Designing a nanobody against the N-terminal helix of a Desulfovibrio recombinase

Let us begin with an aspartate. It sits on the first helix of the target, a tyrosine-type recombinase/integrase from Desulfovibrio, in the middle of the surface our nanobody was asked to cover. Around it lie a second acid, a few leucines, some glutamines and the very start of the chain, so the site is part acidic and part greasy. Every structure and every outcome in this talk was computed; nothing was tested in an assay, and whether any of these designs really binds is unknown.

The target sequence, possibly one domain of the full protein: MTLNDAFDLYQQLVLSSSSKRGITTETGRWQHHIAPFLGNFPLEEIRNLQIIQLKRKVEMKNLSPQSVYHCLSLVRRVLRRAVEWELYPGPVPVFRMPQFDNRRLRFLSEPEAAFLLQTLGTRSELWRDIAVFALHTGMRASEIYHLMPSHIDINHRFVRVYDTKNSLNRSIPLN

The starting nanobody: QVQLVESGGGLVQPGRSLRLSCAASGYDLSKSSVAWYRQAPGKQRELVASIFSRGDIYYADSVKGRFTISRDNGKNTVYLQMNSLKPEDTAVYYCNVRKRDYWGQGTQVTVSS

Here is the predicted structure of the unmutated complex.
């Protein structure tokens, strides 16, 4: 039983009840990132080292930590189901998931966005309009602040505080 | 161009056996995962058994020990041997080539006194 065989059964028994977009996303993730490295491995040969190697290969593709998480999570779910279905005895390898902030607070919150736009409106209408466009296109807080010119005092204070927050991407407004 | 033809269904008494065949033309079954599904009236289609390209086999819990899936590459055919049939096995049985999503027309199995 290869990992690809286990995924095929996973598609038949588990993904069959998922949305069409969810099925397409999971199948694409498997075919592009998982199958080329591990797809032909026998389940009993997939150990902790193979998972570490998969993680590194996916990270080398410059995928986001969230995308790396989803690839590893998919393999873990397939292996857990394979044990449940008695396709192999296990054990399921250890998965060390990437660290990332999955909260939408990497984007500005509505109060933070309102404060930024109000502050820019008193200093530069051009940069307020640029910030409105960036917010509507879904730019992250750090990306928006790095667009700002250095002559806007907010960049020095706000960016410095933002860059020193290592576990939460919280904006601390000036004034 | 690709055809899957199921056969071997019928009406049988409980405890009897049937052998279903899935013959393919225009496609080589020996390199594919092939599954048997069944669908009873008013119910969703369910997976019964799979045979994978490398020979591994899966059975649904409801048929383990009673049903046997096998492949004859010389005849390009997959079989489902169904023993100790029960009324709850009554359904239309379909074969499916998983990766190409090819389906047969189905064969009716009815288990009744």
């Amino acid at each position: 039983m290869t990992l690809n065989d286990a995924f095929d059964l996973y598609q038949q028994l588990v993904l069959s009840s998922s949305s069409k977009r969810g099925i397409t996303t999971e199948t694409g993730r498997w075919q592009h990132h998982i199958a080329p490295f591990l797809g032909n491995f026998p389940l009993e040969e997939i150990r902790n080292l193979q998972i570490i190697q998969l993680k590194r290969k996916v990270e080398m593709k410059n995928l986001s930590p969230q995308s790396v998480y989803h690839c590893l999570s998919l393999v873990r779910r397939v292996l857990r189901r394979a044990v449940e279905w008695e396709l192999y005895p296990g054990p399921v390898p250890v998965f060390r998931m990437p660290q990332f902030d999955n909260r939408r607070l990497r984007f500005l919150s509505e109060p933070e966005a309102a404060f930024l736009l109000q502050t820019l409106g008193t200093r530069s209408e051009l940069w307020r309009d640029i910030a409105v466009f960036a917010l509507h296109t879904g730019m992250r807080a750090s990306e928006i602040y790095h667009l700002m010119p250095s002559h806007i005092d907010i960049n020095h204070r706000f960016v410095r505080v933002y860059d020193t927050k290592n576990s939460l991407n919280r904006s601390i407004p000036l004034n | 161009q690709v055809q899957l033809v199921e056969s071997g269904g019928g009406l049988v008494q409980p405890g009897r056996s049937l052998r279903l065949s899935c013959a393919a033309s225009g496609y080589d079954l020996s390199k594919s995962s092939v599954a048997w599904y069944r669908q009873a009236p008013g119910k969703q289609r369910e997976l019964v058994a799979s045979i994978f390209s490398r020979g591994d086999i899966y059975y649904a819990d409801s048929v383990k020990g009673r049903f046997t899936i096998s492949r004859d590459n010389g005849k390009n055919t997959v079989y489902l041997q169904m023993n100790s049939l029960k009324p709850e096995d009554t359904a239309v049985y379909y074969c499916n080539v998983r990766k190409r999503d090819y389906w047969g027309q189905g064969t009716q199995v009815t288990v009744s006194s």

That aspartate is D8. In the starting model it formed a salt bridge with the binder's R98, in CDR3. The binder's CDR2 covered the rest: F52 lay against the target's M1, D5 and L9, R54 against T2, and Y58 against L9 and L13. D56 hydrogen-bonded to the backbone of M1, but sat close to D5, a like charge. From the framework, Y37 hydrogen-bonded to the target's Q12, and L47 rested on Q12 and L13. Each candidate below was built on the running best and compared with it.

1. The first candidate carried D56T, in CDR2. The old aspartate held the backbone of the target's M1 by a hydrogen bond and packed against that residue, with D5's matching negative charge nearby. The mutation was predicted to be harmful, and the starting design stayed the running best. The model did not settle on a placement for the variant, so no new contacts can be read. Threonine removes the charge that D5 should dislike, but may also give up the hold on M1; the contacts do not settle which mattered.

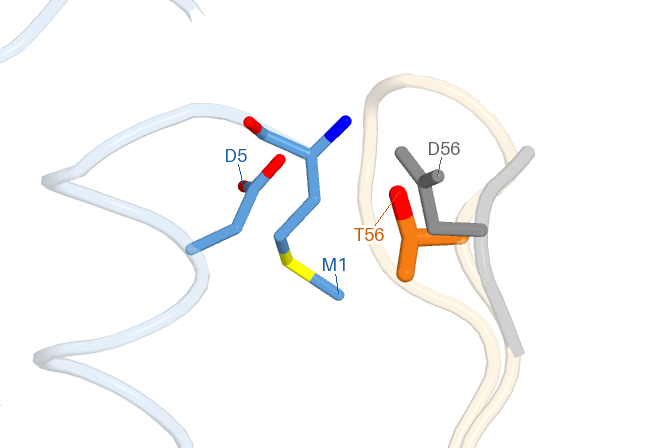
Close-up of D56T laid onto the earlier design's pose, with the old side chain in gray, the new one in orange and the target's M1 and D5 in blue. Throughout, dashed lines are the polar contacts of just the one model drawn; the text counts only contacts that most of the models share.

2. Next came F52H, also in CDR2. F52 was the binder's main greasy contact, lying across the target's M1, D5 and L9. The candidate ranked lower than the running best, which was kept. Again the new side chain had no reliable position. Histidine keeps a ring but is more polar than phenylalanine, which probably suited M1 and L9 less well.

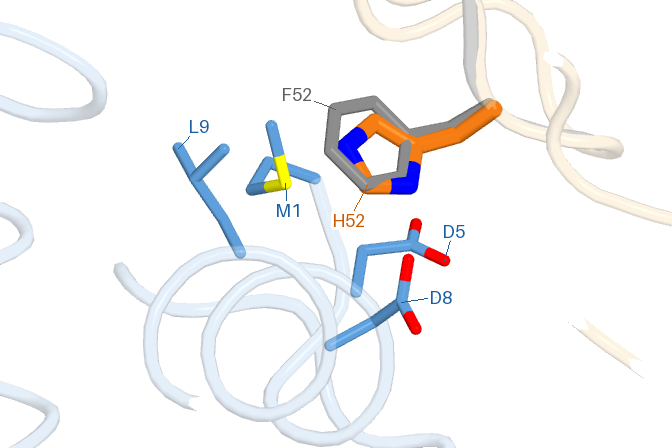
Close-up of F52H laid onto the earlier design's pose, with the target's M1, D5, D8 and L9.

3. The third candidate changed three neighbors in CDR2 at once: F52T/S53T/R54Y. F52 packed on the target's M1, D5 and L9, S53 only grazed D5, and R54 rested on T2. Together they were predicted to bind worse, and the running best did not change. No trustworthy pose came back to show what the new residues did. Swapping a large aromatic for small threonine may have cost greasy contact, but with three mutations together the loss cannot be pinned on any one.

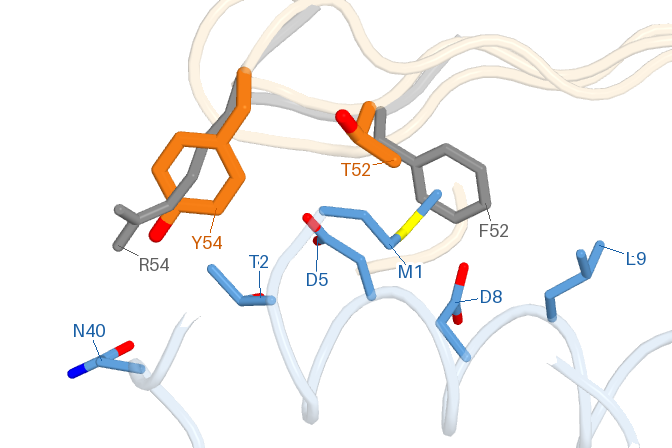
Close-up of F52T and R54Y laid onto the earlier design's pose, with the target's M1, T2, D5, D8, L9 and N40.

4. R54W followed, a single mutation in CDR2. The arginine had packed against the target's T2, near the start of the chain. Tryptophan here gave a predicted loss, so R54 was retained. Where the new ring would lie remained unresolved. One plausible reading is that a bulky, mostly greasy side chain suits this polar stretch, with T2, N4 and D5 close by, poorly.

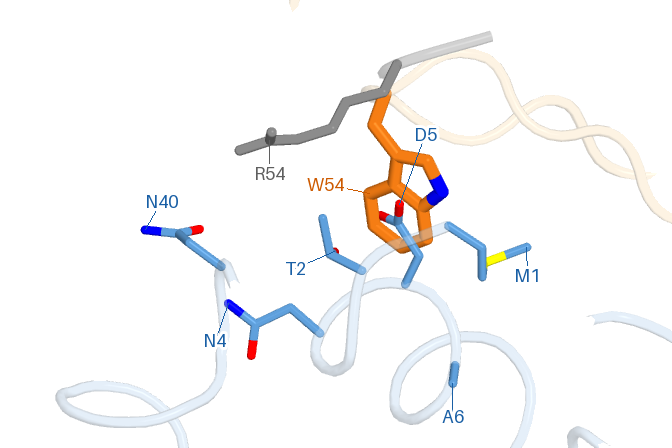
Close-up of R54W laid onto the earlier design's pose, with the target's M1, T2, N4, D5, A6 and N40.

5. F52T was then tried alone, leaving S53 and R54 as they were. The residue being replaced was the same phenylalanine, set against the target's M1, D5 and L9. The candidate was predicted to bind more weakly than the running best, which stood. Its contacts could not be read with confidence, but the comparison is useful: this mutation was enough for a loss without its two former companions. Threonine is probably too small and too polar to replace the ring.

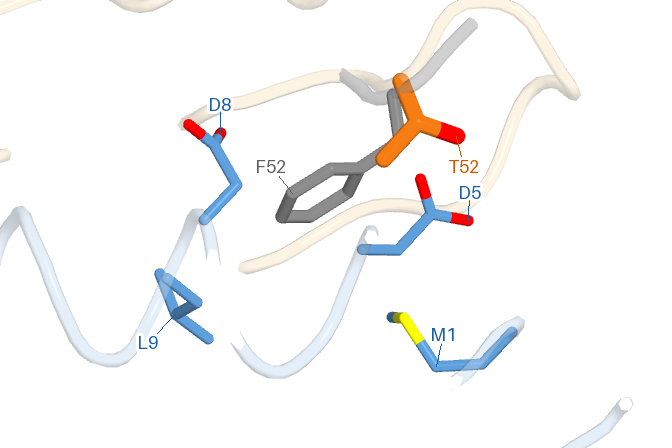
Close-up of F52T laid onto the earlier design's pose, with the target's M1, D5, D8 and L9.

6. Attention moved to the far end of CDR2 with Y58K. Y58 had packed on two leucines of the target, L9 and L13. The lysine ranked lower, and the tyrosine was kept. The model offered no dependable view of the lysine. A charged, flexible chain is likely a poor partner for leucines, even at a site with acids elsewhere.

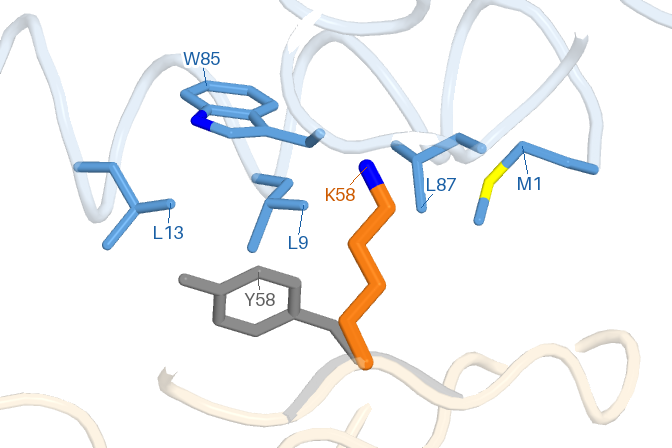
Close-up of Y58K laid onto the earlier design's pose, with the target's M1, L9, L13, W85 and L87.

7. At the same position, Y58V offered a greasy side chain instead of a charged one. The tyrosine it replaced covered the target's L9 and L13. This too was predicted to be harmful, and the running best was unchanged. With the valine's placement uncertain, the reason has to be inferred: valine is hydrophobic but much smaller than tyrosine, so it may have covered less of the leucines.

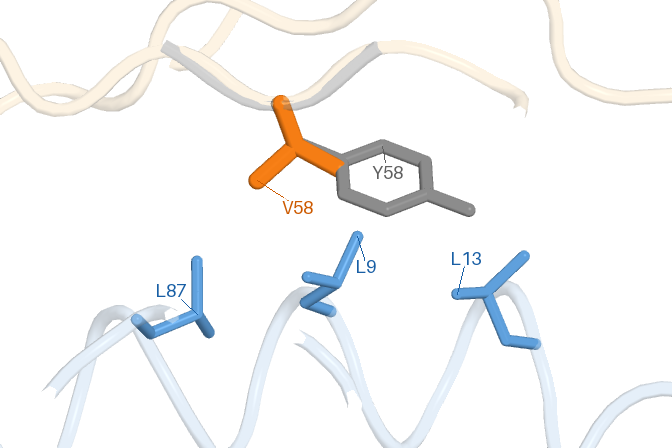
Close-up of Y58V laid onto the earlier design's pose, with the target's L9, L13 and L87.

8. Another triple in CDR2 came next, S50R/F52I/D56S. S50 made only light contact with the target's L9 and Q12, F52 packed on M1, D5 and L9, and D56 hydrogen-bonded to M1's backbone while sitting near D5. The combination ranked below the running best and was dropped. No firm contacts emerged for any of the three. Isoleucine is greasy but lacks phenylalanine's aromatic ring, which may have contributed; the trial cannot separate that from the other two changes.

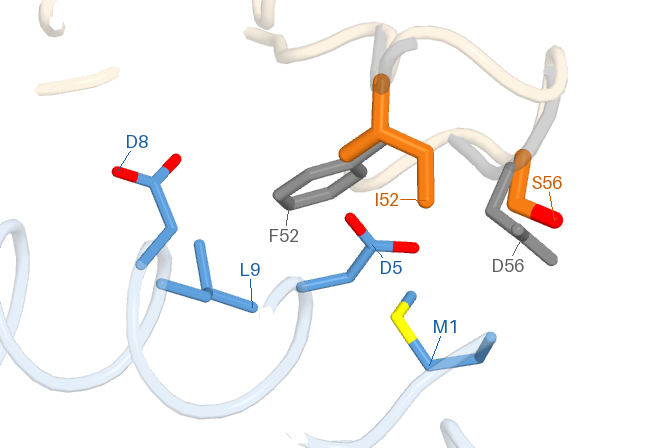
Close-up of F52I and D56S laid onto the earlier design's pose, with the target's M1, D5, D8 and L9.

9. S53T was a small mutation in CDR2, adding one methyl group. The old serine had merely brushed the target's D5. The candidate was predicted to bind better than the running best and replaced it. T53 itself made no steady contact with the target. The differences appeared elsewhere: the binder's S33, in CDR1, now hydrogen-bonded to the target's D8, and Y37 packed on Q12. How a methyl group in CDR2 would bring that about, the contacts do not say.

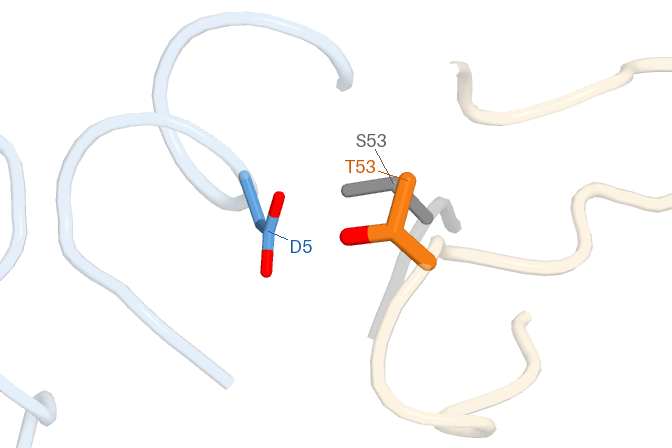
Close-up of S53T with the target's D5.

10. The next candidate joined two loops: T53R/R54S in CDR2 with R98H in CDR3. T53 had no steady contact, R54 by now only skimmed the target's T2, and R98 packed on D8 and Q12 and held D8 by a salt bridge. The trio ranked higher and became the running best. The pose shifted. R53 lay lightly near N4 and D5, S54 hydrogen-bonded to D5, and H98 packed on D8, Q11 and Q12 with a hydrogen bond to Q11. S33 now packed on D8 and S50 hydrogen-bonded to Q12, while Y37 lost its hydrogen bond to Q12 and Y58 its contact with L13. Small polar serine could plausibly suit D5, but the gain belongs to the three mutations together.

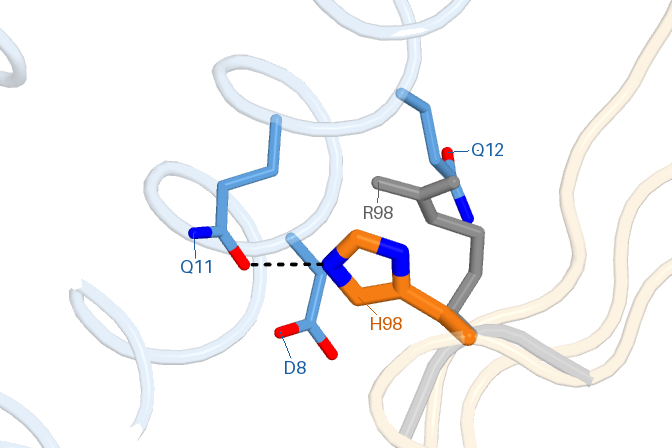
Close-up of R98H, the old binder laid onto the new pose, with the target's D8, Q11 and Q12.

11. R53N then tested the new arginine in CDR2, which had only lightly touched the target's N4 and D5. The candidate was predicted to bind far worse, and R53 stayed. N53 kept just a faint contact with D5, and S33 no longer packed on D8. Asparagine is polar but uncharged, so the likely cost was a positive charge beside an acidic surface.

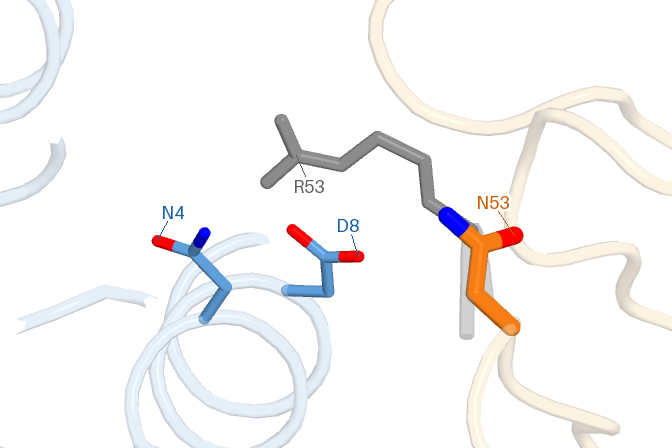
Close-up of R53N with the target's N4 and D8.

12. F52M returned to the center of CDR2. In the running best, F52 covered the target's M1, D5, D8 and L9. Methionine brought a predicted loss, and the phenylalanine was kept. The pose moved, leaving M52 against L9 and W85 and away from M1, D5 and D8. Methionine is greasy too, so hydrophobicity alone was apparently not enough; the missing aromatic ring may be the difference.

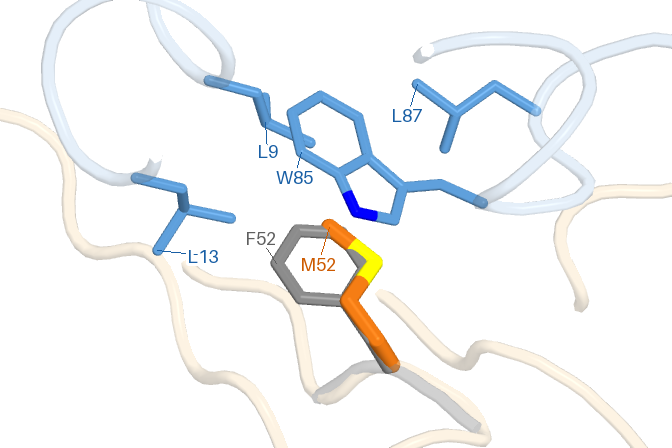
Close-up of F52M, the old binder laid onto the new pose, with the target's L9, L13, W85 and L87.

13. S33T took the work to CDR1. The serine hydrogen-bonded to the target's D8 and packed on it. The threonine ranked higher, and this candidate became the running best. T33 made the same two kinds of contact with D8. It keeps serine's hydroxyl and adds a methyl, which perhaps filled a little more space, though the contacts themselves show no difference.

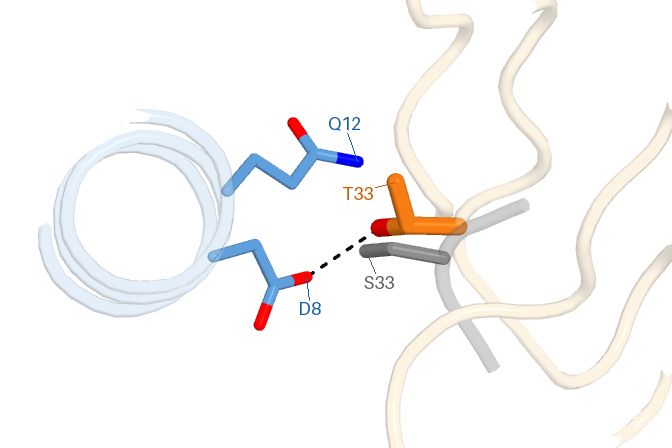
Close-up of S33T with the target's D8 and Q12.

14. F52Y was the gentlest change yet tried at this CDR2 position, since the ring stays and only a hydroxyl is added. The phenylalanine lay on the target's M1, D5, D8 and L9. Even so, the mutation was predicted to be very harmful, and F52 remained. Its new contacts were too uncertain to interpret. The added polar group may have been unwelcome in a greasy contact.

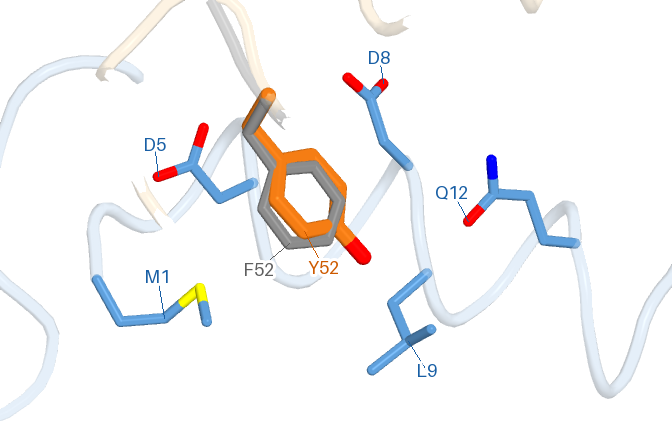
Close-up of F52Y laid onto the earlier design's pose, with the target's M1, D5, D8, L9 and Q12.

15. Then came T33K/S50D/S54L, spanning CDR1 and CDR2. All three old residues hydrogen-bonded to the target: T33 to D8, which it also packed on, S50 to Q12 and S54 to D5. The candidate ranked far lower, and the running best held. The modelled interface was too unsure to list new contacts. Leucine's side chain cannot hydrogen-bond, and aspartate adds negative charge to an acidic site, but the blame cannot be divided among the three.

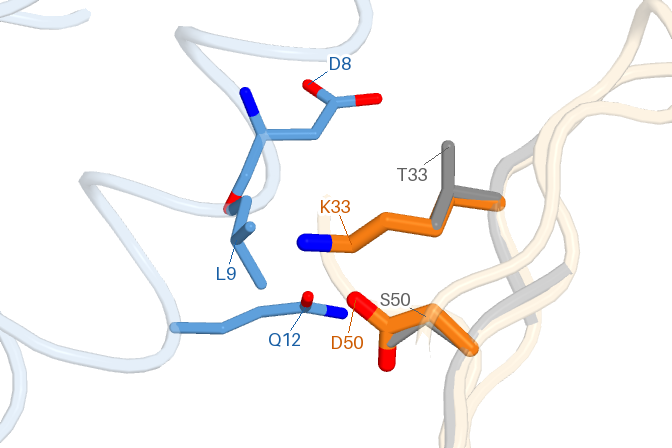
Close-up of T33K and S50D laid onto the earlier design's pose, with the target's D8, L9 and Q12.

16. T33N tested CDR1 alone, replacing the threonine that bonded to and packed on the target's D8. It was predicted to bind much more weakly, and T33 was kept. N33 hydrogen-bonded to D5 instead. Y37 regained a hydrogen bond to Q12, and H98 bonded to D8 and Q12, but S50 lost Q12, S54 lost D5 and F52 lost its packing on D8. Asparagine is larger and more polar than threonine, which may have upset a snug fit; new hydrogen bonds did not make up for it.

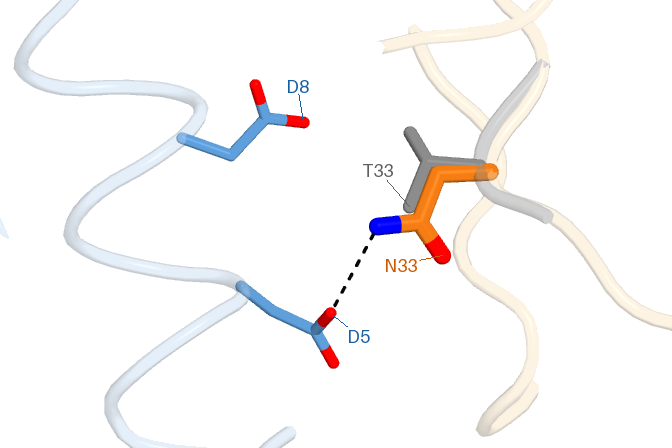
Close-up of T33N, the old binder laid onto the new pose, with the target's D5 and D8.

17. F52K put a positive charge in the middle of CDR2, where the phenylalanine touched the target's D5 and D8 as well as M1 and L9. The result was a large predicted loss, and the running best was unchanged. No settled position was found for the lysine. Opposite charges nearby evidently did not rescue it, probably because the greasy aromatic contact was gone.

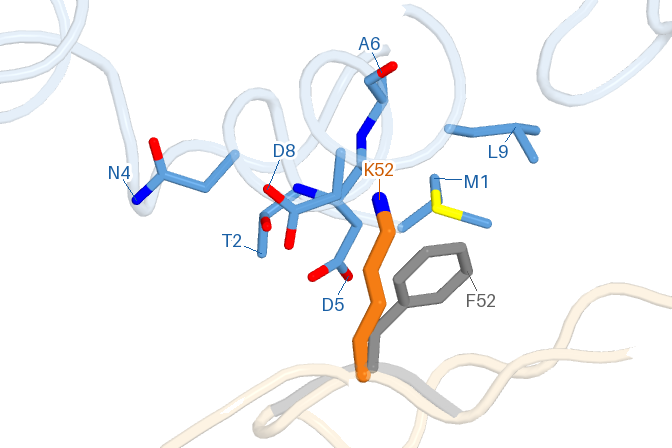
Close-up of F52K laid onto the earlier design's pose, with the target's M1, T2, N4, D5, A6, D8 and L9.

18. D56S revisited the CDR2 aspartate, still hydrogen-bonded to the backbone of the target's M1, packed against M1 and close to D5. The candidate was predicted to bind more tightly and became the running best. S56 still packed on M1 but no longer hydrogen-bonded to it, and R53 now packed on N4. Relief from the like charge of D5 may explain the gain. It cannot be the whole story, because D56T removed the same charge from the starting design and lost.

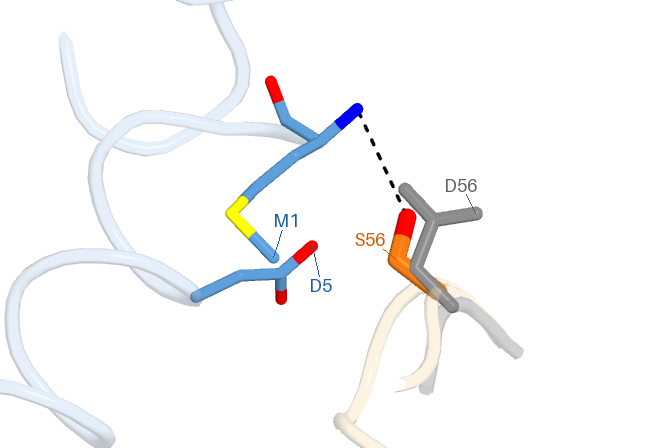
Close-up of D56S with the target's M1 and D5.

That candidate was the best design overall, and it ranked far above the start. It differed by S33T, S53R, R54S, D56S and R98H.

The final sequence: QVQLVESGGGLVQPGRSLRLSCAASGYDLSKSTVAWYRQAPGKQRELVASIFRSGSIYYADSVKGRFTISRDNGKNTVYLQMNSLKPEDTAVYYCNVHKRDYWGQGTQVTVSS

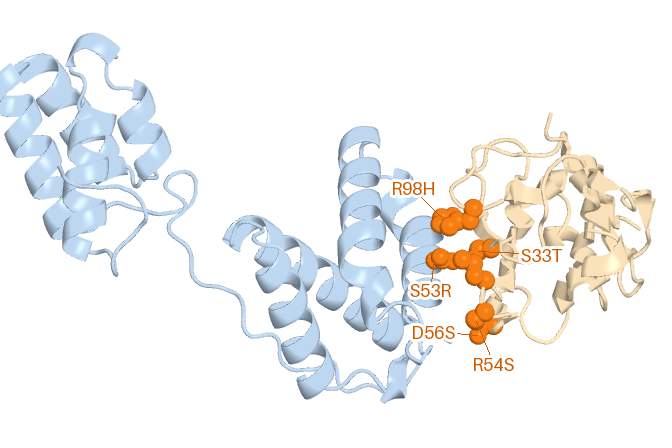
The whole final complex, with the target in pale blue, the binder in pale orange and the side chains that differ from the start as orange spheres.

So what did this target want, as far as the predictions go? At its center they favored phenylalanine at binder position 52, lying over M1, D5, D8 and L9. Every replacement tried there alone, whether polar, charged, greasy or even tyrosine, was predicted to bind worse. Position 58 favored a large aromatic over L9; lysine and valine both fell short.

Around that greasy core, the acids D5 and D8 favored small hydroxyl side chains and positive charge. At position 33, threonine was preferred to serine, and asparagine was much worse. At 53, arginine was far better than asparagine, and the final model gave it a salt bridge with D8. The unchanged K99, in CDR3, made another and also packed on F7. Serine at 54 and histidine at 98 arrived together with R53, so their separate worth is unproven, though S54 bonded to D5 and H98 to Q11 in the final model. S50 bonded to Q12, and was only ever changed in company.

The predictions advise against trading away F52, against a bulky tryptophan at 54, and against assuming that more hydrogen bonds mean a better design. Position 56 asks for the most caution: serine helped late and threonine hurt early, so the surrounding design may matter as much as the residue itself.